# Side-chain swaps in a minibinder against NATD1

The target was protein NATD1 from Rhabditomorpha, possibly a single domain of it.

Target sequence: FPHLGNGSAAKLCYDELPGRILDFVHTETPPDQQGKGVARMLVKEGFKYAAENKFKIRPTCPYVAKYATEMATEDERKLLTTYRDLA

Starting minibinder: QPPSRSSNELLLFLFEDEDGYLWIFVFLRKASDGRYRLIRAFIDDRSKGRRYDLMELARQSRGPVTGSTLEEAVAKAAARYEPVARRALAQ

In silico complex, binder last:
């Protein structure tokens, strides 16, 4: 089985705001993980975390804002503080 | 004033096996108390195009995986879920 050794983590920094809002303020991806989709996966897992814990997301980080516009599902977009229900 | 960095973090640790066929992900939260807690562990088996959620595959719930450092929490997660991963991959 693979040896789980040295490595680094992609990181999504957030602030908890009043009203059960997570402000996703910053992302970092280690250089050796760039080009592997780790940042996209991290943000996707962050959206899942917010949904599971009944938070909304403020997409302050530029990468999170890009994710929200270009990659997010409709269910993920509904978590955004900027979401519009266009019926 | 804006902090120079947030005290709260969500973290995705990637381990790739030596052959490059498996990507093992450990998703954690660093809370304001500085402790790390495992939220999810999963494998992306690139040779088969399959993903395995190791915490869902585990049949028996065990206490939370935590650590005072990222390395400690990741090591504990690996130790807890390596047998689960071996069984899932043996199929």
């Amino acid at each position: 089985f693979p040896h789980l050794g040295n490595g680094s983590a992609a990181k999504l920094c957030y602030d908890e705001l009043p009203g059960r809002i997570l402000d996703f303020v910053h992302t970092e991806t280690p250089p050796d993980q760039q080009g592997k989709g780790v940042a996209r996966m991290l943000v996707k897992e962050g959206f899942k975390y917010a949904a599971e814990n009944k938070f909304k997301i403020r997409p302050t980080c530029p990468y999170v804002a890009k994710y929200a516009t270009e990659m997010a599902t409709e269910d993920e977009r509904k978590l955004l503080t900027t979401y519009r229900d266009l019926a | 004033q804006p902090p120079s960095r947030s005290s709260n973090e969500l973290l995705l640790f990637l381990f790739e096996d030596e052959d490059g066929y498996l990507w093992i992900f450990v998703f954690l939260r660093k809370a304001s108390d500085g402790r790390y807690r495992l939220i999810r562990a999963f494998i992306d088996d690139r040779s088969k195009g399959r993903r395995y959620d190791l915490m869902e595959l585990a049949r028996q719930s065990r206490g939370p995986v935590t650590g005072s450092t990222l390395e400690e929490a990741v090591a504990k997660a690996a130790a807890r879920y390596e047998p689960v991963a071996r069984r899932a991959l043996a199929q």

All structures and binding effects described here were computed, and would have to be confirmed by experiment.

## The first strand and its neighbours

In the mutant L10K/R40D, predicted affinity fell sharply. Leu10, on the binder's first strand, had packed against the target's Leu12, Tyr14 and Tyr49; lysine kept only Tyr14 in an altered pose. On the third strand, aspartate lost the salt bridges from Arg40 to the target's Glu45 and Glu52. Charging a hydrophobic contact and facing acid with acid could each have been costly.

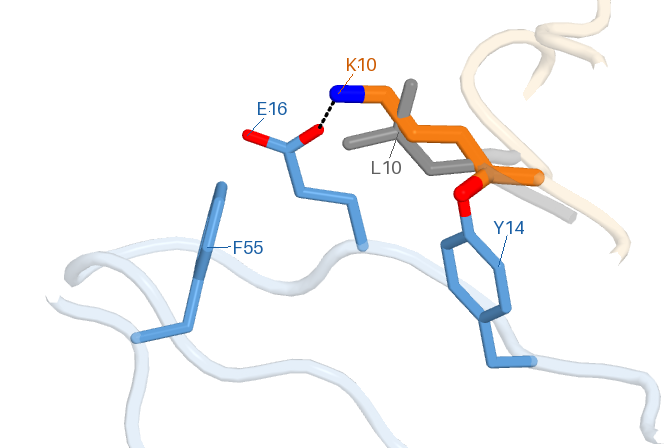
L10K near the target's Tyr14, Glu16 and Phe55, with the old binder laid onto the new pose (old side chain gray, new orange, target residues blue). Dashes in these pictures mark polar contacts in a single prediction; some don't hold up in repeat predictions, and the text doesn't count them.

E9D/L12M came out far behind the starting design in the prediction. Both swaps lay on the first strand. The shorter aspartate gave up Glu9's salt bridge to the target's Lys11 and paired with its Tyr14 instead. The binder's Leu12 had bonded to the target's Ala10 backbone and packed on the helical Met41 and Leu42, whereas methionine rested on Lys11, suggesting that the strand had slipped.

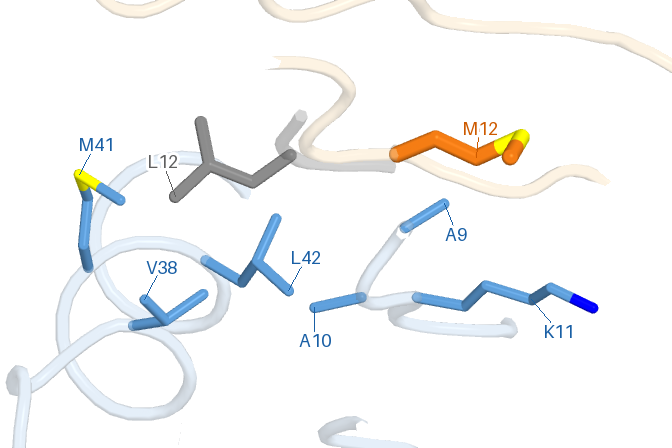
L12M with the target's Ala9, Ala10, Lys11, Val38, Met41 and Leu42.

A large decrease in predicted affinity followed L12F/R40V. Phenylalanine preserved the contacts of the binder's Leu12 and also reached the target's Val38. Valine, short and uncharged, merely grazed the target's Glu45. The lost Arg40 salt bridges were the more visible damage, although the bulkier ring may have contributed.

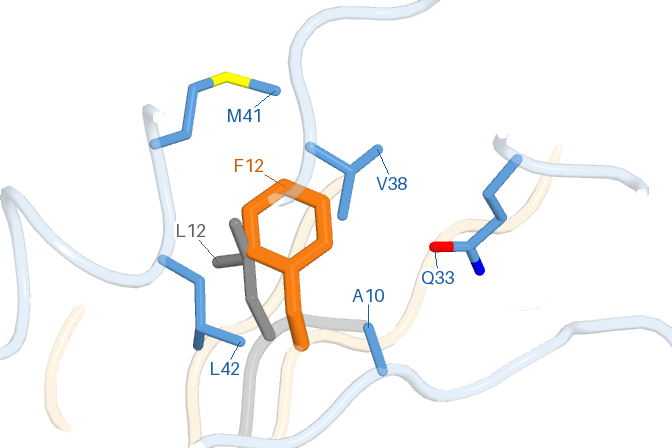
L12F among the target's Ala10, Gln33, Val38, Met41 and Leu42.

With L10S/F13H, predicted affinity dropped steeply. Serine kept the backbone bond to the target's Leu12 but no longer packed on that residue or Tyr49. Phe13, also on the binder's first strand, had covered the target's Gly7, Ser8 and Ala9, while histidine made only glancing contacts. Both swaps traded hydrophobic surface for polarity, a plausible source of the loss.

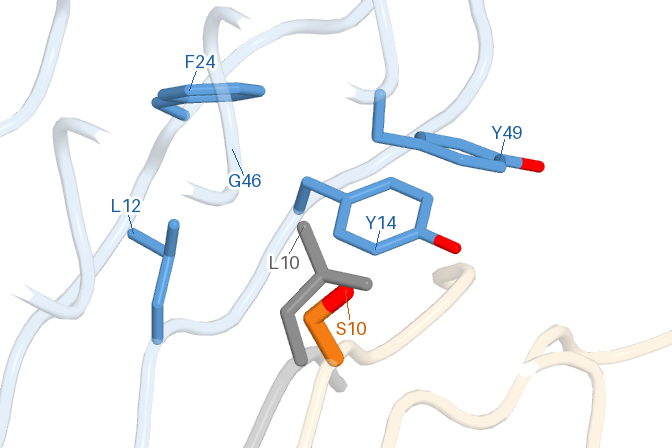
L10S near the target's Leu12, Tyr14, Phe24, Gly46 and Tyr49.

The prediction put F13W/R29E well behind. Despite its larger ring, tryptophan only brushed the target's Ala9. On the binder's second strand, Arg29 had packed on and hydrogen-bonded to the target's Tyr49, but glutamate found no steady partner. The pose shifted, and the binder's Leu10 also left Tyr14 and Tyr49, so the disturbance spread beyond the swapped positions.

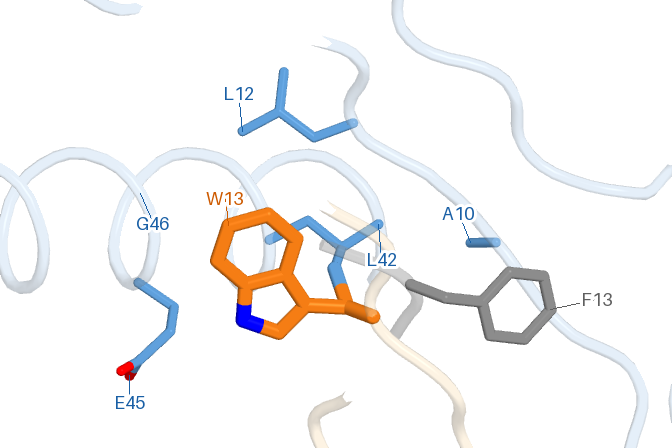
F13W with the target's Ala10, Leu12, Leu42, Glu45 and Gly46, the old binder laid onto the new pose.

Predicted affinity decreased for E9D/A78G. Aspartate again failed to reproduce the salt bridge to the target's Lys11, perhaps for lack of reach. Position 78, in the binder's second helix, had no stable target contact before or after, though glycine can destabilize a helix. Elsewhere, the binder lost some packing on the target's Met41, Glu45 and Tyr49.

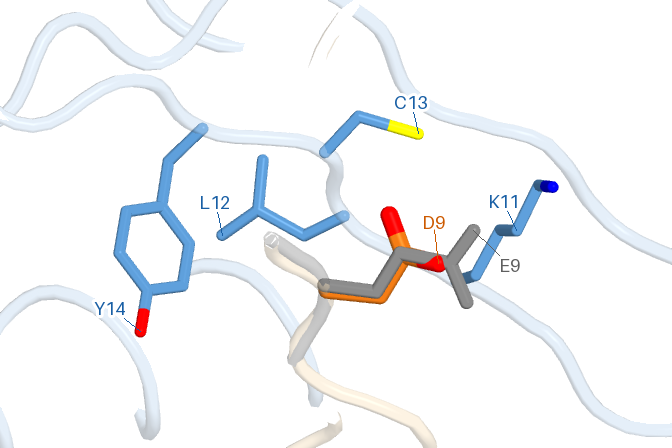
E9D beside the target's Lys11, Leu12, Cys13 and Tyr14.

E9N/F13L lowered predicted affinity. Neutral asparagine left the target's Lys11 and took over the backbone pairing with Tyr14 from the binder's Asn8. Leucine abandoned the patch that Phe13 had covered, bonding to the target's Ala10 backbone and packing on Val38. The strands had apparently moved out of register, with the new contacts failing to compensate.

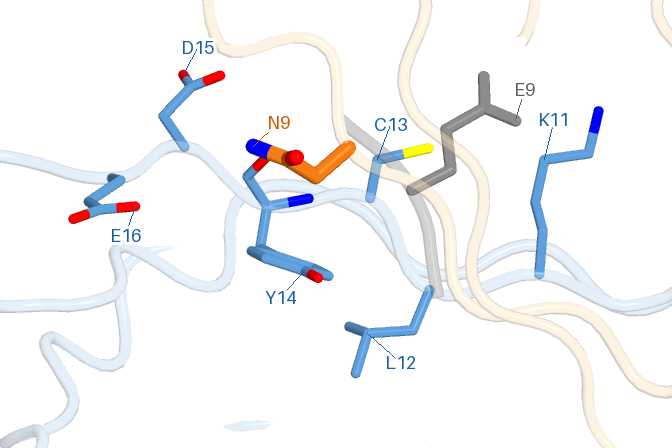
E9N alongside the target strand from Lys11 to Glu16.

## Around the target's Tyr14 and Tyr49

For N8E/A78Q, predicted affinity rose, and this mutant became the working design. In the loop before the binder's first strand, glutamate retained Asn8's backbone pairing and packing with the target's Tyr14 and added a hydrogen bond to its side chain. Gln78 made no lasting target contact. The pose shifted, bringing the binder's second-strand Ile24, Val26 and Leu28 onto the target's Met41, Glu45 and Tyr14, respectively. This repacking may have helped, but neither swap could be credited alone.

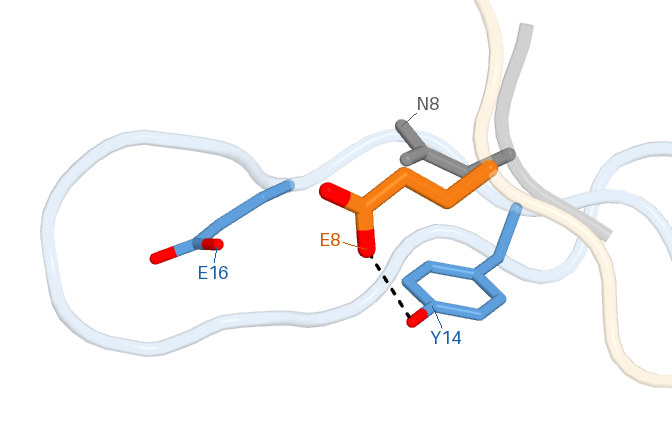
N8E near the target's Tyr14 and Glu16.

E8N/L28D came out ahead of that design in the prediction and replaced it. The restored Asn8 bonded to the backbone of the target's Tyr14. The binder's Leu28 had packed against the target's Tyr14 and Tyr49, and aspartate hydrogen-bonded to them instead, a natural role for a carboxylate near tyrosine hydroxyls. The binder's Lys30 also bonded to Tyr14, and Leu10 regained its packing there. The working design now carried L28D and A78Q.

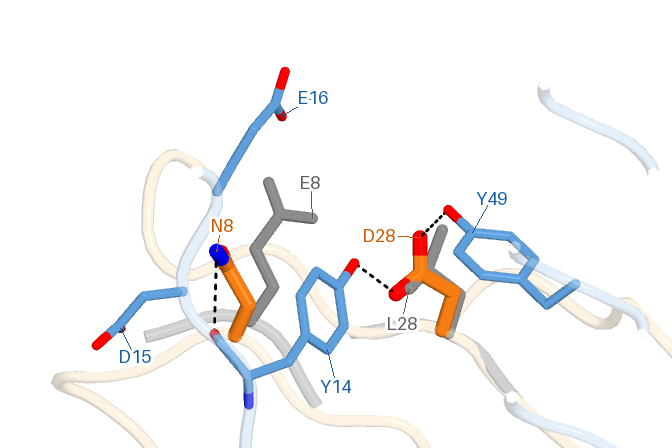
E8N and L28D with the target's Tyr14, Asp15, Glu16 and Tyr49.

Predicted affinity fell far below that of the working design with D28P/R40F. Proline, which cannot form side-chain hydrogen bonds and fits poorly within strands, lost the target's tyrosines, and the binder's Lys30 released Tyr14. Phenylalanine packed on the target's Tyr49, but this seemingly could not replace Arg40's salt bridges to Glu45 and Glu52.

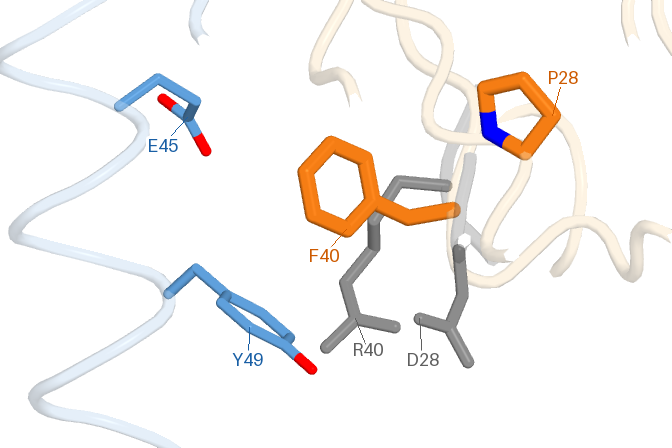
R40F and D28P near the target's Glu45 and Tyr49, with the old binder laid onto the new pose.

## The paired strands and the helix face

L11A/D53A left predicted affinity essentially unchanged, and the working design was kept. Leu11, on the binder's first strand, had only skimmed the target, as did alanine. The other swap removed a salt bridge from the fourth strand to the target's Lys48, and the binder's Glu9 also lost its bridge to Lys11. Neither ion pair appeared essential here.

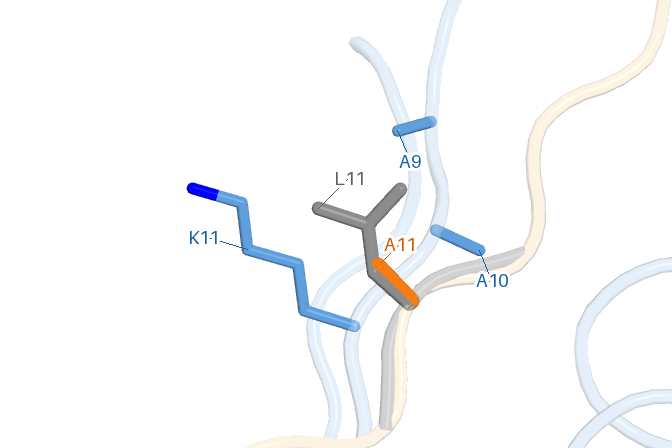
L11A beside the target's Ala9, Ala10 and Lys11.

The mutant V26K/D28V came out about level in the prediction and was not carried forward. The binder's Val26 had packed on the target's Glu45, and lysine added a salt bridge and a hydrogen bond to that residue's backbone. Valine at 28 exchanged the tyrosine hydrogen bonds for packing on Tyr49. A gain may have offset a loss, or both positions may simply have been tolerant.

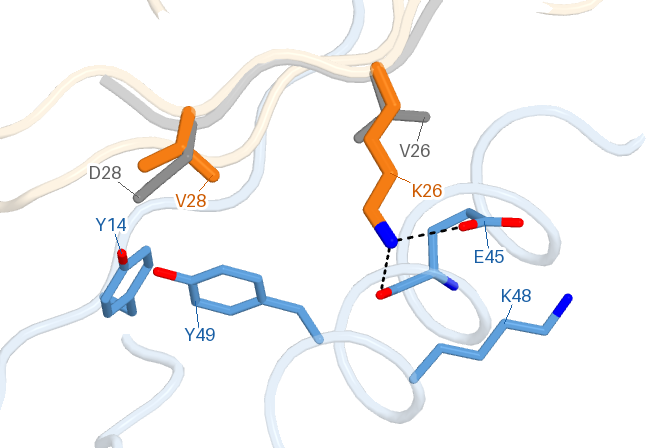
V26K and D28V with the target's Tyr14, Glu45, Lys48 and Tyr49.

Under E9A/L12F, predicted affinity decreased. Alanine could not form a salt bridge with the target's Lys11. Phenylalanine kept the contacts of the binder's Leu12 and extended to the target's Glu45, but the binder's Ile24 and Val26 came away from the helix. The larger ring may have crowded out these neighbours.

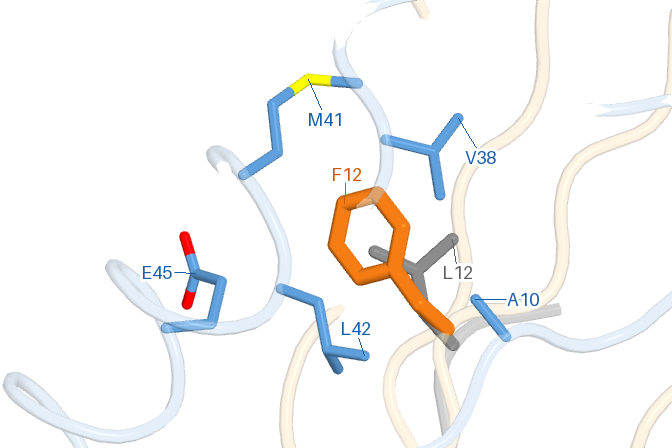
L12F among the target's Ala10, Val38, Met41, Leu42 and Glu45.

N8V/L11E brought a large fall in predicted affinity. Valine preserved the backbone pairing with the target's Tyr14 but lacked asparagine's side-chain bond. Glu11 packed on the target's Ala9 and Lys11 without a salt bridge, possibly leaving its charge poorly satisfied. The binder's Glu9 lost its bridge to Lys11, and Asp28 lost its bonds to the tyrosines.

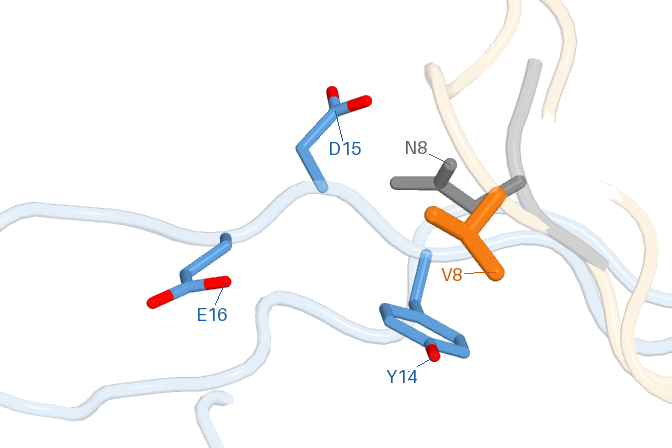
N8V beside the target's Tyr14, Asp15 and Glu16.

Predicted affinity held roughly steady with V26G/E71S, so the working design stood. Glycine gave up Val26's packing on the target's Glu45, and serine, in the binder's second helix, gave up Glu71's packing on the target's Leu4. These contacts probably contributed little.

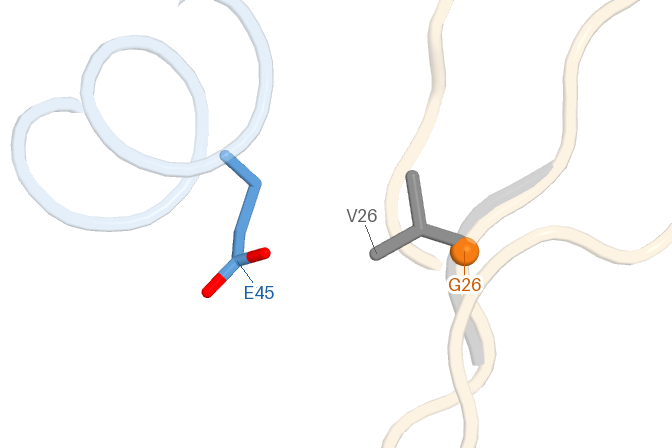
V26G opposite the target's Glu45.

Combining L10Y/D28V greatly decreased predicted affinity. Tyrosine lost Leu10's backbone bond and packing, only skirting the target strand as the pose shifted. Val28 had no steady contact, and the binder's Lys30 left the target's Tyr14. Since D28V had been tolerated alongside V26K, the bulky tyrosine was the likelier cause, although Lys26 might have compensated in that earlier mutant.

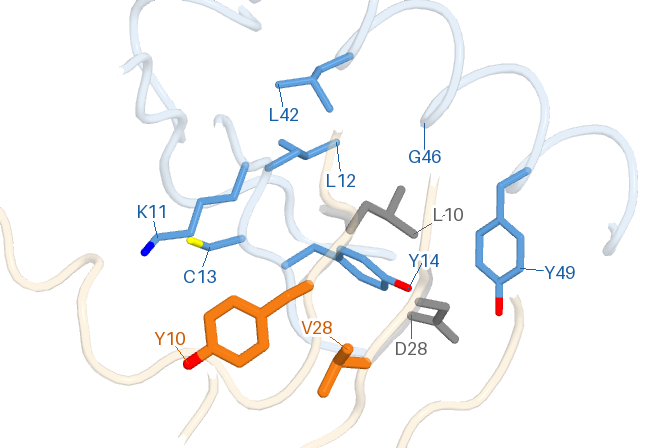
L10Y and D28V with the target's Lys11 to Tyr14, Leu42, Gly46 and Tyr49.

## The interface as a whole

The best design overall carried L28D/A78Q. It came out ahead of the starting design in the prediction, with a confidently modelled interface.

Final sequence: QPPSRSSNELLLFLFEDEDGYLWIFVFDRKASDGRYRLIRAFIDDRSKGRRYDLMELARQSRGPVTGSTLEEAVAKAQARYEPVARRALAQ

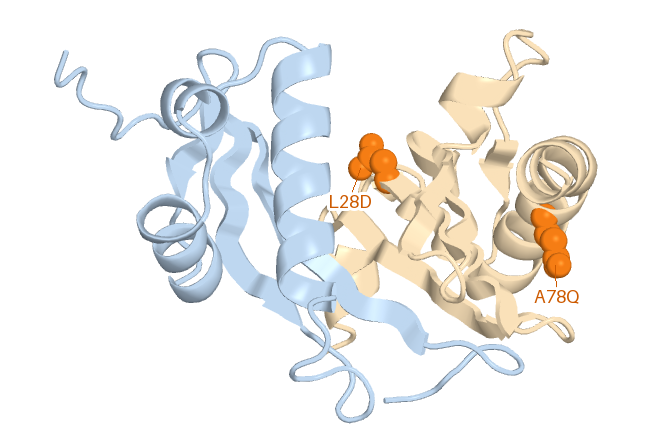
The final complex, with the target in pale blue, the binder in pale orange and the side chains that differ from the start as orange spheres.

Because swaps came in pairs, preferences at single positions remained inferences. The predictions favored a binder strand paired in register with the target's Ser8 to Tyr14 segment and anchored by hydrophobic side chains: Leu10 against the target's Leu12, Tyr14 and Tyr49, Leu12 against its Met41 and Leu42, and Phe13 over its Leu4 and Gly7 to Ala9. Every mutant that altered these anchors came out behind, even with larger rings.

Around this core, the predictions favored polar binder residues: Arg40 facing the target's Glu45 and Glu52, asparagine or glutamate at position 8 beside Tyr14, and Asp28 between the tyrosines, though valine served there when accompanied by Lys26. Glutamate was preferred at position 9, even if its salt bridge was not always needed. Binder positions 26, 53 and 71 tolerated smaller side chains, as did 11. The changes to avoid, by these predictions, were resizing or adding polarity to the anchors, removing the positive charge at 40, and probably placing an acid at 11 or proline at 28.